# Fitting a helical minibinder to the strands of holo-ACP synthase

A β-sheet is an awkward thing to grip. It offers few deep pockets, and its greasy side chains lie beside hydroxyls, charges and backbone groups that need partners if buried. That is the problem posed by this mostly strand-built site on holo-[acyl-carrier-protein] synthase from an Acholeplasmataceae bacterium.

Target: MKNIGIDIVKLERFRDFLENKKKCARILSEKEIAVFENISSPTRRLEYLAGRFAAKEAIIKAVSCLGIGFSYADLSILNDEKGAPFLECEKLSDHDIIISISHTGSDAVAVAVLKCKSQVFLVSER

Starting 65-residue binder: GAKKLLKKMIKNFEKMKKNAKDEEDKEDLSIVIEIFEKYLKMDPEDDEKAIKKLAKFIDAFLKEQ

Folding the sequences together gives this model.
Amino acid sequence: MKNIGIDIVKLERFRDFLENKKKCARILSEKEIAVFENISSPTRRLEYLAGRFAAKEAIIKAVSCLGIGFSYADLSILNDEKGAPFLECEKLSDHDIIISISHTGSDAVAVAVLKCKSQVFLVSER
Amino acid sequence: GAKKLLKKMIKNFEKMKKNAKDEEDKEDLSIVIEIFEKYLKMDPEDDEKAIKKLAKFIDAFLKEQ
Repeated sequence: MKNIGIDIVKLERFRDFLENKKKCARILSEKEIAVFENISSPTRRLEYLAGRFAAKEAIIKAVSCLGIGFSYADLSILNDEKGAPFLECEKLSDHDIIISISHTGSDAVAVAVLKCKSQVFLVSER
Repeated sequence: GAKKLLKKMIKNFEKMKKNAKDEEDKEDLSIVIEIFEKYLKMDPEDDEKAIKKLAKFIDAFLKEQ
């Protein structure tokens, strides 16, 4: 394990985002927008937005040691067949990141773990 | 609140650890779980402050590595 990032946000912060596609596009990648548009429940839409924001903040903190700049659109957090979140990001294709997202009716929290590379000579940092 | 969220995250990490194929991943997840459990044993208060204090706790832990 190389680094960990964590972030928490209030769900209410994103309530007015539900009616504003431009604001949503500042947080969500194109692939995430496709998923978001198929969520009908306002509560689940709010949880999705808050969870993705917290996860992206956590990821940016976890990878800060790499010296790479990101926009939120660079990061796509998708779900596998078992529903587990994973990161799709070209800038981080040489790195493995573990993501966990949890929420209640009021808050979303996310953790991102930057794993060690399997081969030393592939590591650009010292 | 915050304690409930942290307990949910521990359960998620436990599930990920059980399903992990790589021993290095299992070790990393064990360390994350230990950090969260140690923090919860400190009996944190306040929902928002608890997570911010955990972030500082994590930062201190990682500086020692």

Every structure and outcome here comes from computation, not measurement.

In the starting model, binder helix 1 lies along the target's S100 to V111. Helix 2 reaches the target's M1, I98 and K115, while helix 3 covers its N3 to I8. All swaps are in the binder, and each mutant is made from, and compared with, the best design so far.

## Helix 1 and its surroundings

What happens with L5Y and M9Y in helix 1, plus E48D in a loop?

Result: The mutant scores far below the start and has no reliable pose. Binder L5 and M9 originally share the target's V109, while E48 only grazes its K10. Two tyrosines may crowd this patch, but no swap is tested alone.

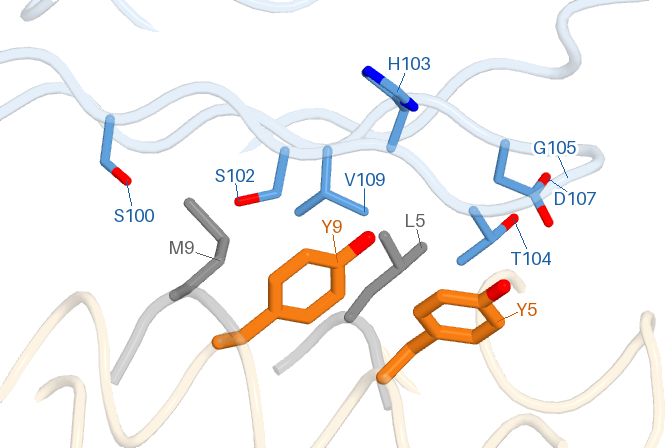
M9Y and L5Y near target S102 and V109, with old side chains gray, new ones orange and target residues blue. Throughout, dashed lines are the polar contacts of just the one model drawn; only those that persist from model to model count as bonds in the text.

What about M9F with I51K in helix 3?

Result: This pair also scores far below the start. Binder M9 rests on the target's S100 and V109 to V111, and I51 on its I6, I8 and V109. The model cannot place the mutant confidently, leaving ring and charge both suspect.

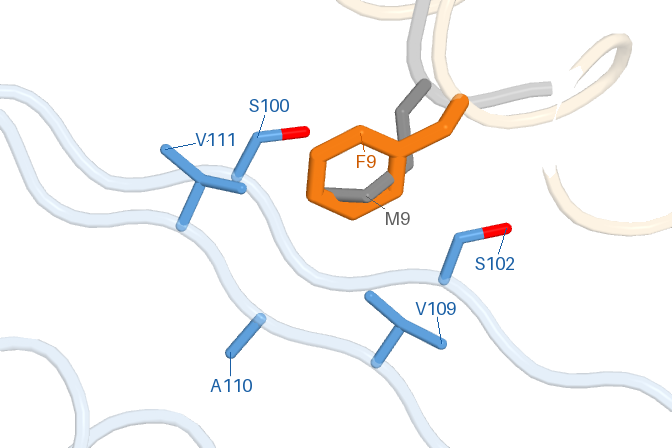
M9F beside target S100, S102 and V109 to V111.

How does N12F fare with E24I in helix 2?

Result: It scores far below the start, with no dependable pose. Binder E24 hardly meets the target's C116, but N12 hydrogen-bonds to its S100 and S102. Phenylalanine cannot make those bonds, a plausible cost.

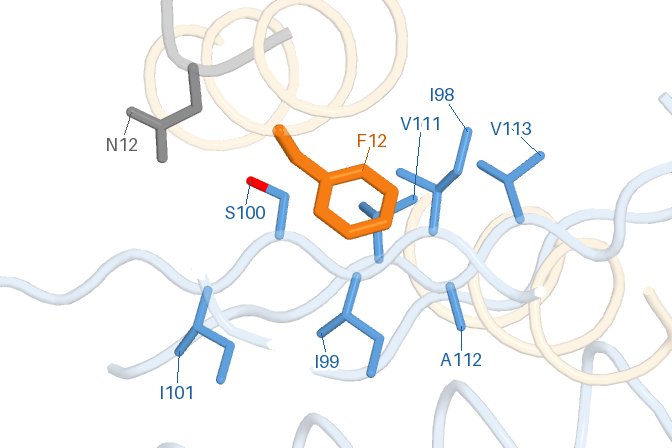
N12F overlaid on the earlier pose, near target I98 to I101 and V111.

And M9L alone?

Result: This mutant scores above the start and becomes the best design so far. Leucine keeps the target's S100, V109 and V111, giving up only A110. Being less flexible than methionine, it may fill the space at a lower entropic cost.

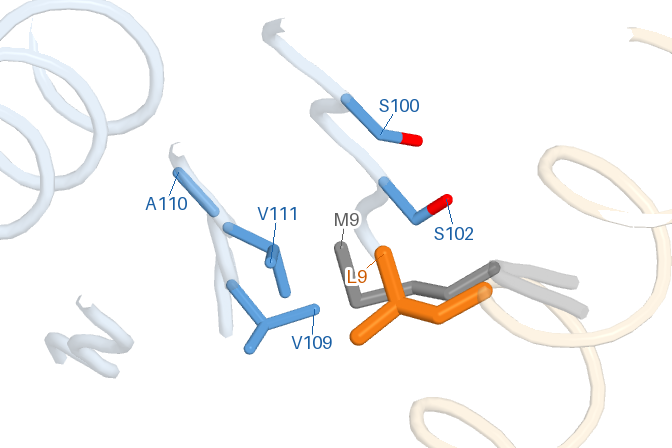
M9L against target S100, V109 and V111.

## The hydrophobic face across the three helices

What do F36Y in helix 2 and I58F and L62M in helix 3 do?

Result: Together they score far below the best design so far. The original residues cover the target's V111, I4 and N3, respectively. Added bulk may disturb that fit, though no trustworthy pose emerges to show it.

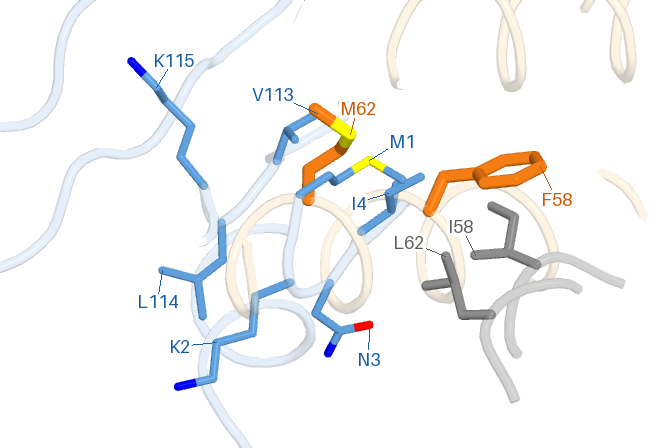
L62M and I58F overlaid on the earlier pose, near target N3 and I4.

What does L9A do?

Result: Alanine scores below leucine. It lets go of the target's S100, V109 and V111 and only brushes S102, while binder L5 and V32 also lose packing. A methyl group seems too short here.

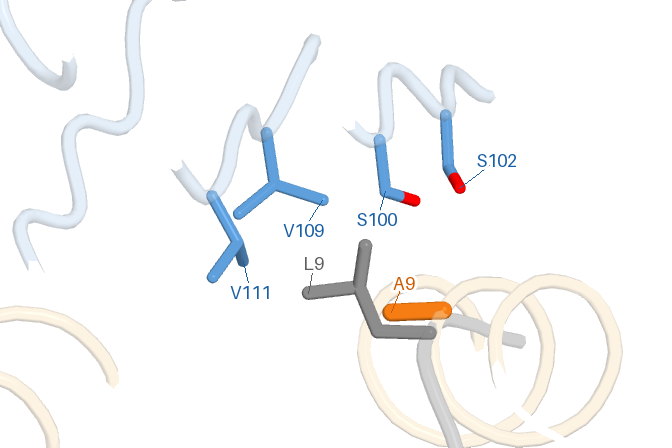
L9A facing target S100, S102, V109 and V111.

How about L29F in helix 2?

Result: It scores above the best design so far and is kept. Leucine only skims the target's I98, whereas the ring packs against it, probably thanks to its greater reach. Packing on the target's V113 also passes from binder V32 to F13.

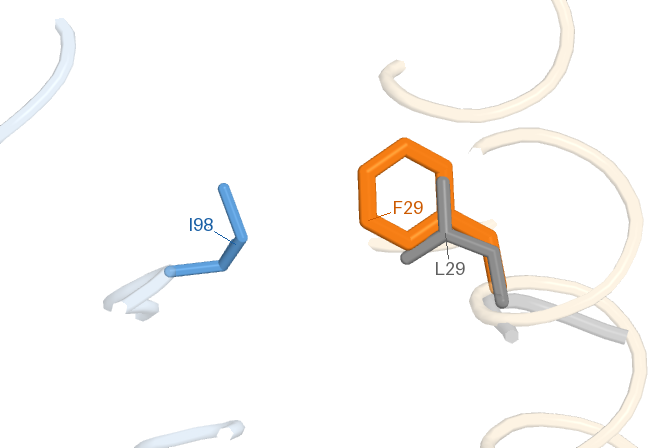
L29F beside target I98.

What follows from K4A in helix 1 with F36I?

Result: The mutant scores below the best design so far. Binder position 4 loses the target's T104, and position 36 loses its V111. Both replacements appear too short, and either could be responsible.

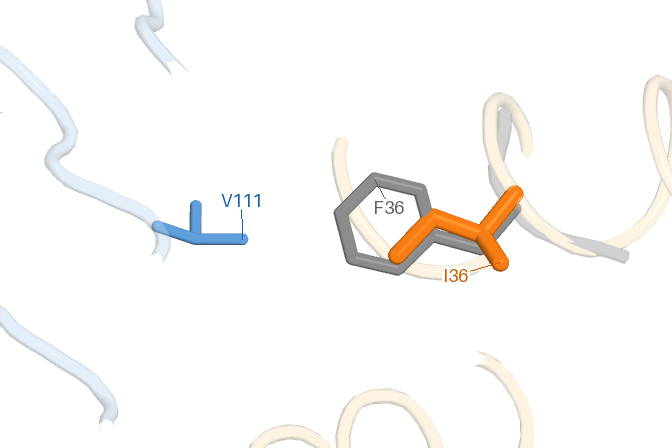
F36I near target V111.

What if L5Y joins V32L and I35F in helix 2?

Result: The trio scores far below the best design so far and cannot be placed reliably. Binder V32 and I35 have only glancing contacts, but L5 nestles among the target's I8, S102 to T104, D107 and V109. All three swaps add volume, so crowding is plausible.

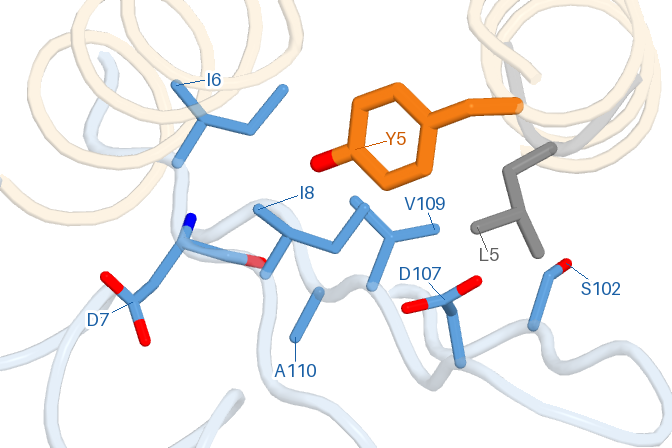
L5Y overlaid on the earlier pose, near target I8, S102, D107 and V109.

How does L5R do with A55L and L62A in helix 3?

Result: Again the mutant scores far below, without a convincing pose. Arginine brings charge to the largely nonpolar seat of binder L5. Meanwhile, position 55 grows beside the target's I6 and position 62 shrinks beside its N3, so the cause is unresolved.

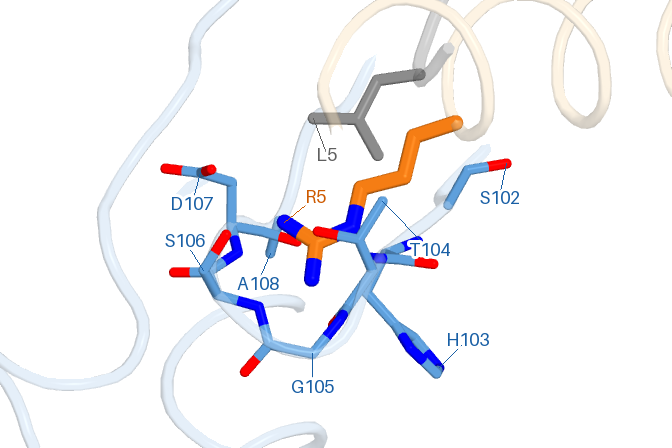
L5R overlaid on the earlier pose, near target S102 to A108.

## Polar contacts and the rim of the site

What comes of K8V in helix 1?

Result: Valine scores below lysine. Binder K8 lies against the target's S102 and hydrogen-bonds to the backbone of its H103. Valine loses the bond and scarcely reaches S102, suggesting that length and a polar tip matter.

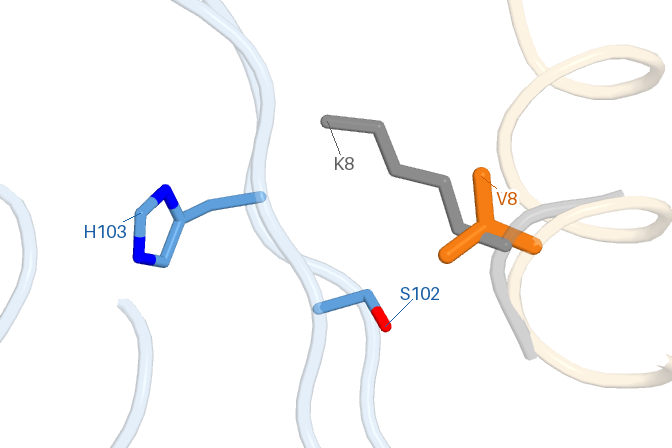
K8V beside target S102 and H103.

And K4Q paired with I51K?

Result: The pair scores above the best design so far, and both swaps carry forward. Binder Q4 keeps the contact with the target's T104. Binder K51 trades packing on the target's I6 to I8 for a salt bridge to its D7, which may outweigh the like charge of target K61 nearby. In hindsight, M9F looks the likelier problem in the earlier I51K mutant.

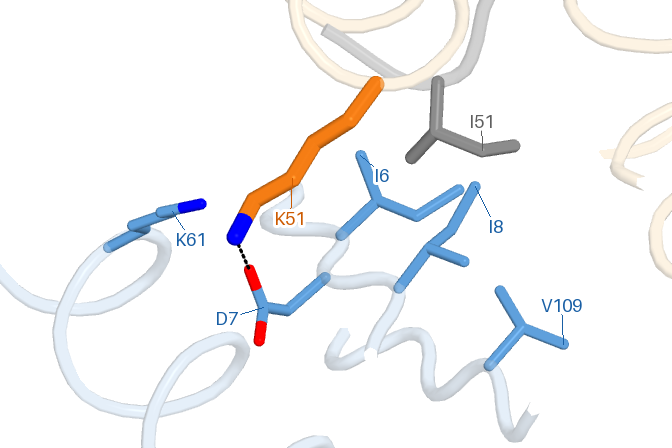
I51K near target D7, I8 and K61.

What about F13M and M16Q in helix 1, with D47M in a loop?

Result: This mutant scores below the best design so far. Binder Q16 gains hydrogen bonds to the target's S100 and I99 backbone, and M47 finds its I8 and D107. However, binder position 13 gives up the target's V111 and V113, while binder N12 and D28 each lose a hydrogen bond. Those losses may outweigh the gains.

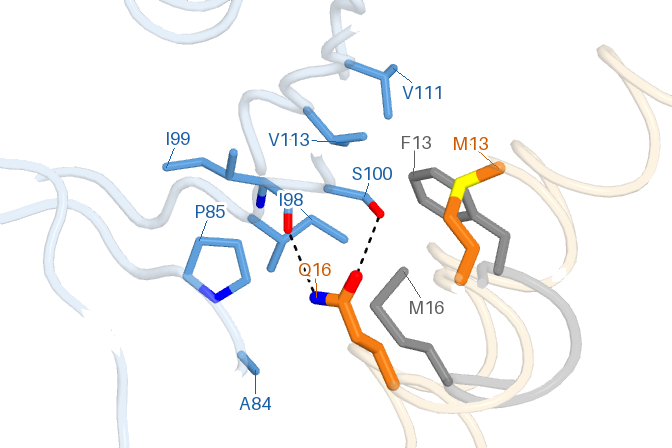
M16Q and F13M near target A84, I99, S100, V111 and V113.

How do L5M, L9K and M16T fare in helix 1?

Result: They score far below the best design so far, and the pose is uncertain. Binder M16 contributes little contact, but L5 and L9 both cover the target's V109. Burying a lysine there could be costly, although it is not tested separately.

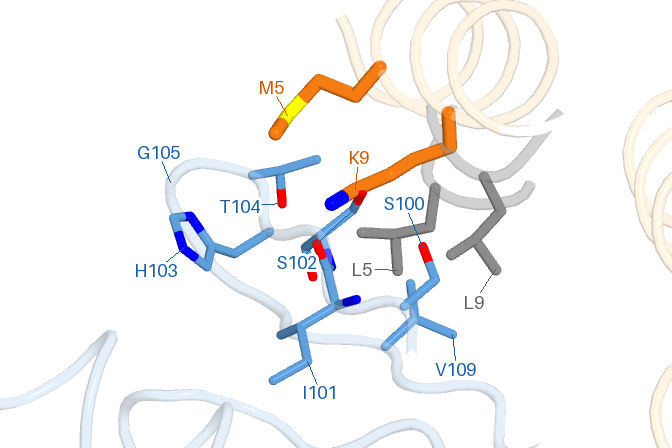
L9K and L5M overlaid on the earlier pose, near target S100 to G105 and V109.

## The target's N-terminal strand

What does I31G do in helix 2?

Result: Glycine scores far below isoleucine. Packing on the target's M1 nearly vanishes, and binder L9 slips off its S100. Glycine also tends to weaken helices, which may add to the drop.

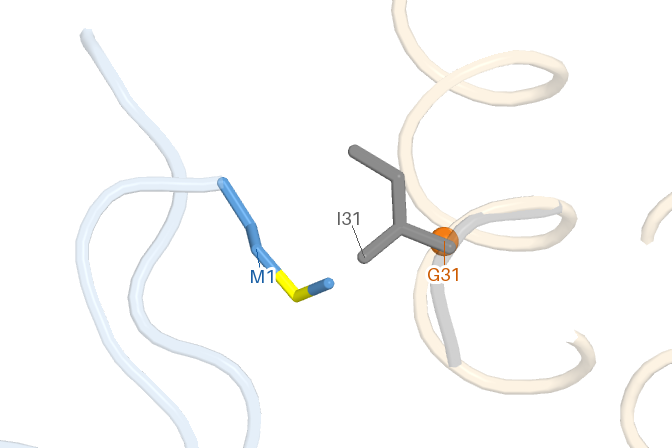
I31G beside target M1.

What happens with A2K, I35L and K51N, one in each helix?

Result: The combination scores above the best design so far, and all three are kept. Binder N51 replaces the salt bridge with hydrogen bonds to the target's D7 and I8 backbone, packs on both, and removes the like-charge pairing with its K61. Binder K2 now packs on the target's I8, albeit near its positive K10, while L35 just grazes its I4. Asparagine's fit is an appealing explanation, but the credit is shared.

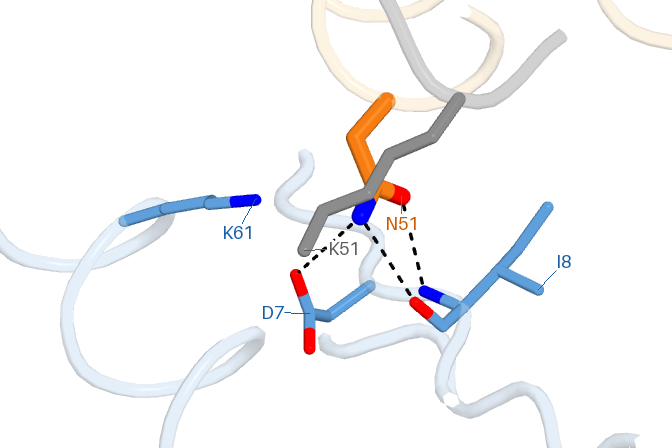
K51N near target D7, I8 and K61.

And N51Y alone?

Result: Tyrosine scores far below asparagine. It packs on the target's I6 to I8 and hydrogen-bonds to its K61 and I6 backbone, but abandons the bonds to D7 and the I8 backbone. A rigid ring may fit poorly, though the contacts do not explain so large a fall.

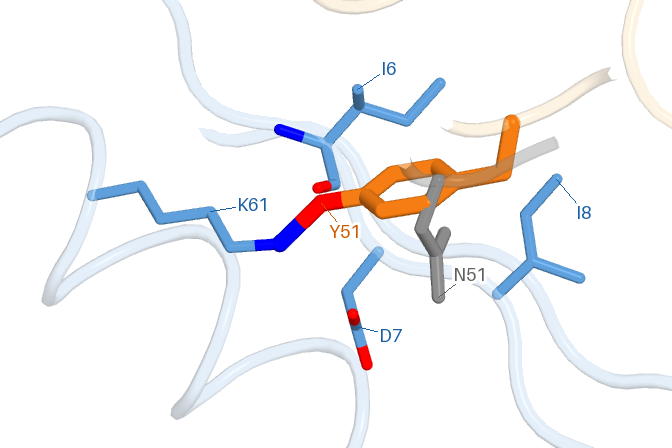
N51Y near target I6 to I8 and K61.

## Helix 1 and the central strands

How do F13M, M16Q and D47M behave in this newer background?

Result: They score far below the best design so far. Binder Q16 makes the same hydrogen bonds as before, and position 13 again loses the target's V111 and V113. This time binder M47 finds no stable partner and K2 leaves the target's I8, perhaps deepening the loss.

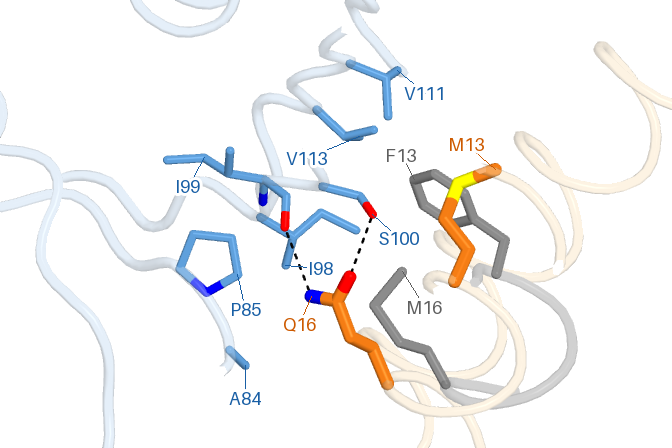
F13M and M16Q near target A84, I99, S100, V111 and V113.

## What this target wants

The best design overall carries A2K, K4Q, M9L, L29F, I35L and I51N. It scores far above the start, with a confidently predicted interface.

Final binder: GKKQLLKKLIKNFEKMKKNAKDEEDKEDFSIVIELFEKYLKMDPEDDEKANKKLAKFIDAFLKEQ

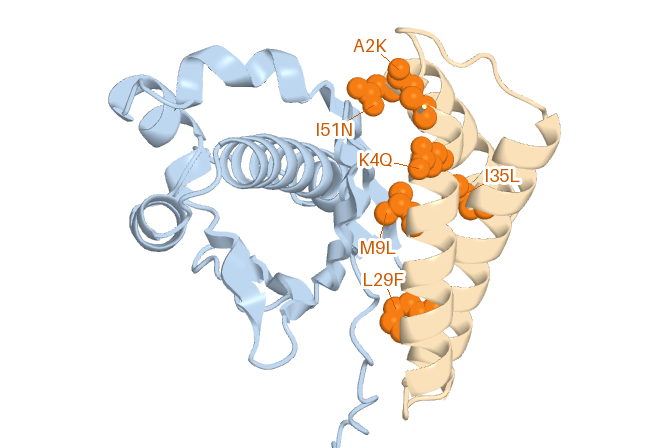
The final complex, with the target pale blue, the binder pale orange and changed side chains as orange spheres.

The predictions favor a closely fitted hydrophobic face. Binder leucines 5 and 9 cover the target's V109, and phenylalanines 13, 29 and 36 reach its V111, V113, I98 and I6. Binder I31 holds the target's M1, while L54 and I58 cover its I4 and I6.

Around that face, the models favor polar side chains with specific partners. Binder K8 bonds to the target's H103 backbone, N12 to its S100 and S102, and N51 to its D7 and I8 backbone. Binder D25 and E48 pair with the target's K115 and K10.

The predictions argue most directly against shortening binder positions 8, 9 and 31, or placing tyrosine at 51. Rings or charges at 5 and 9, and replacing N12, F13 or F36, also look unfavorable, though that evidence comes only from combined swaps.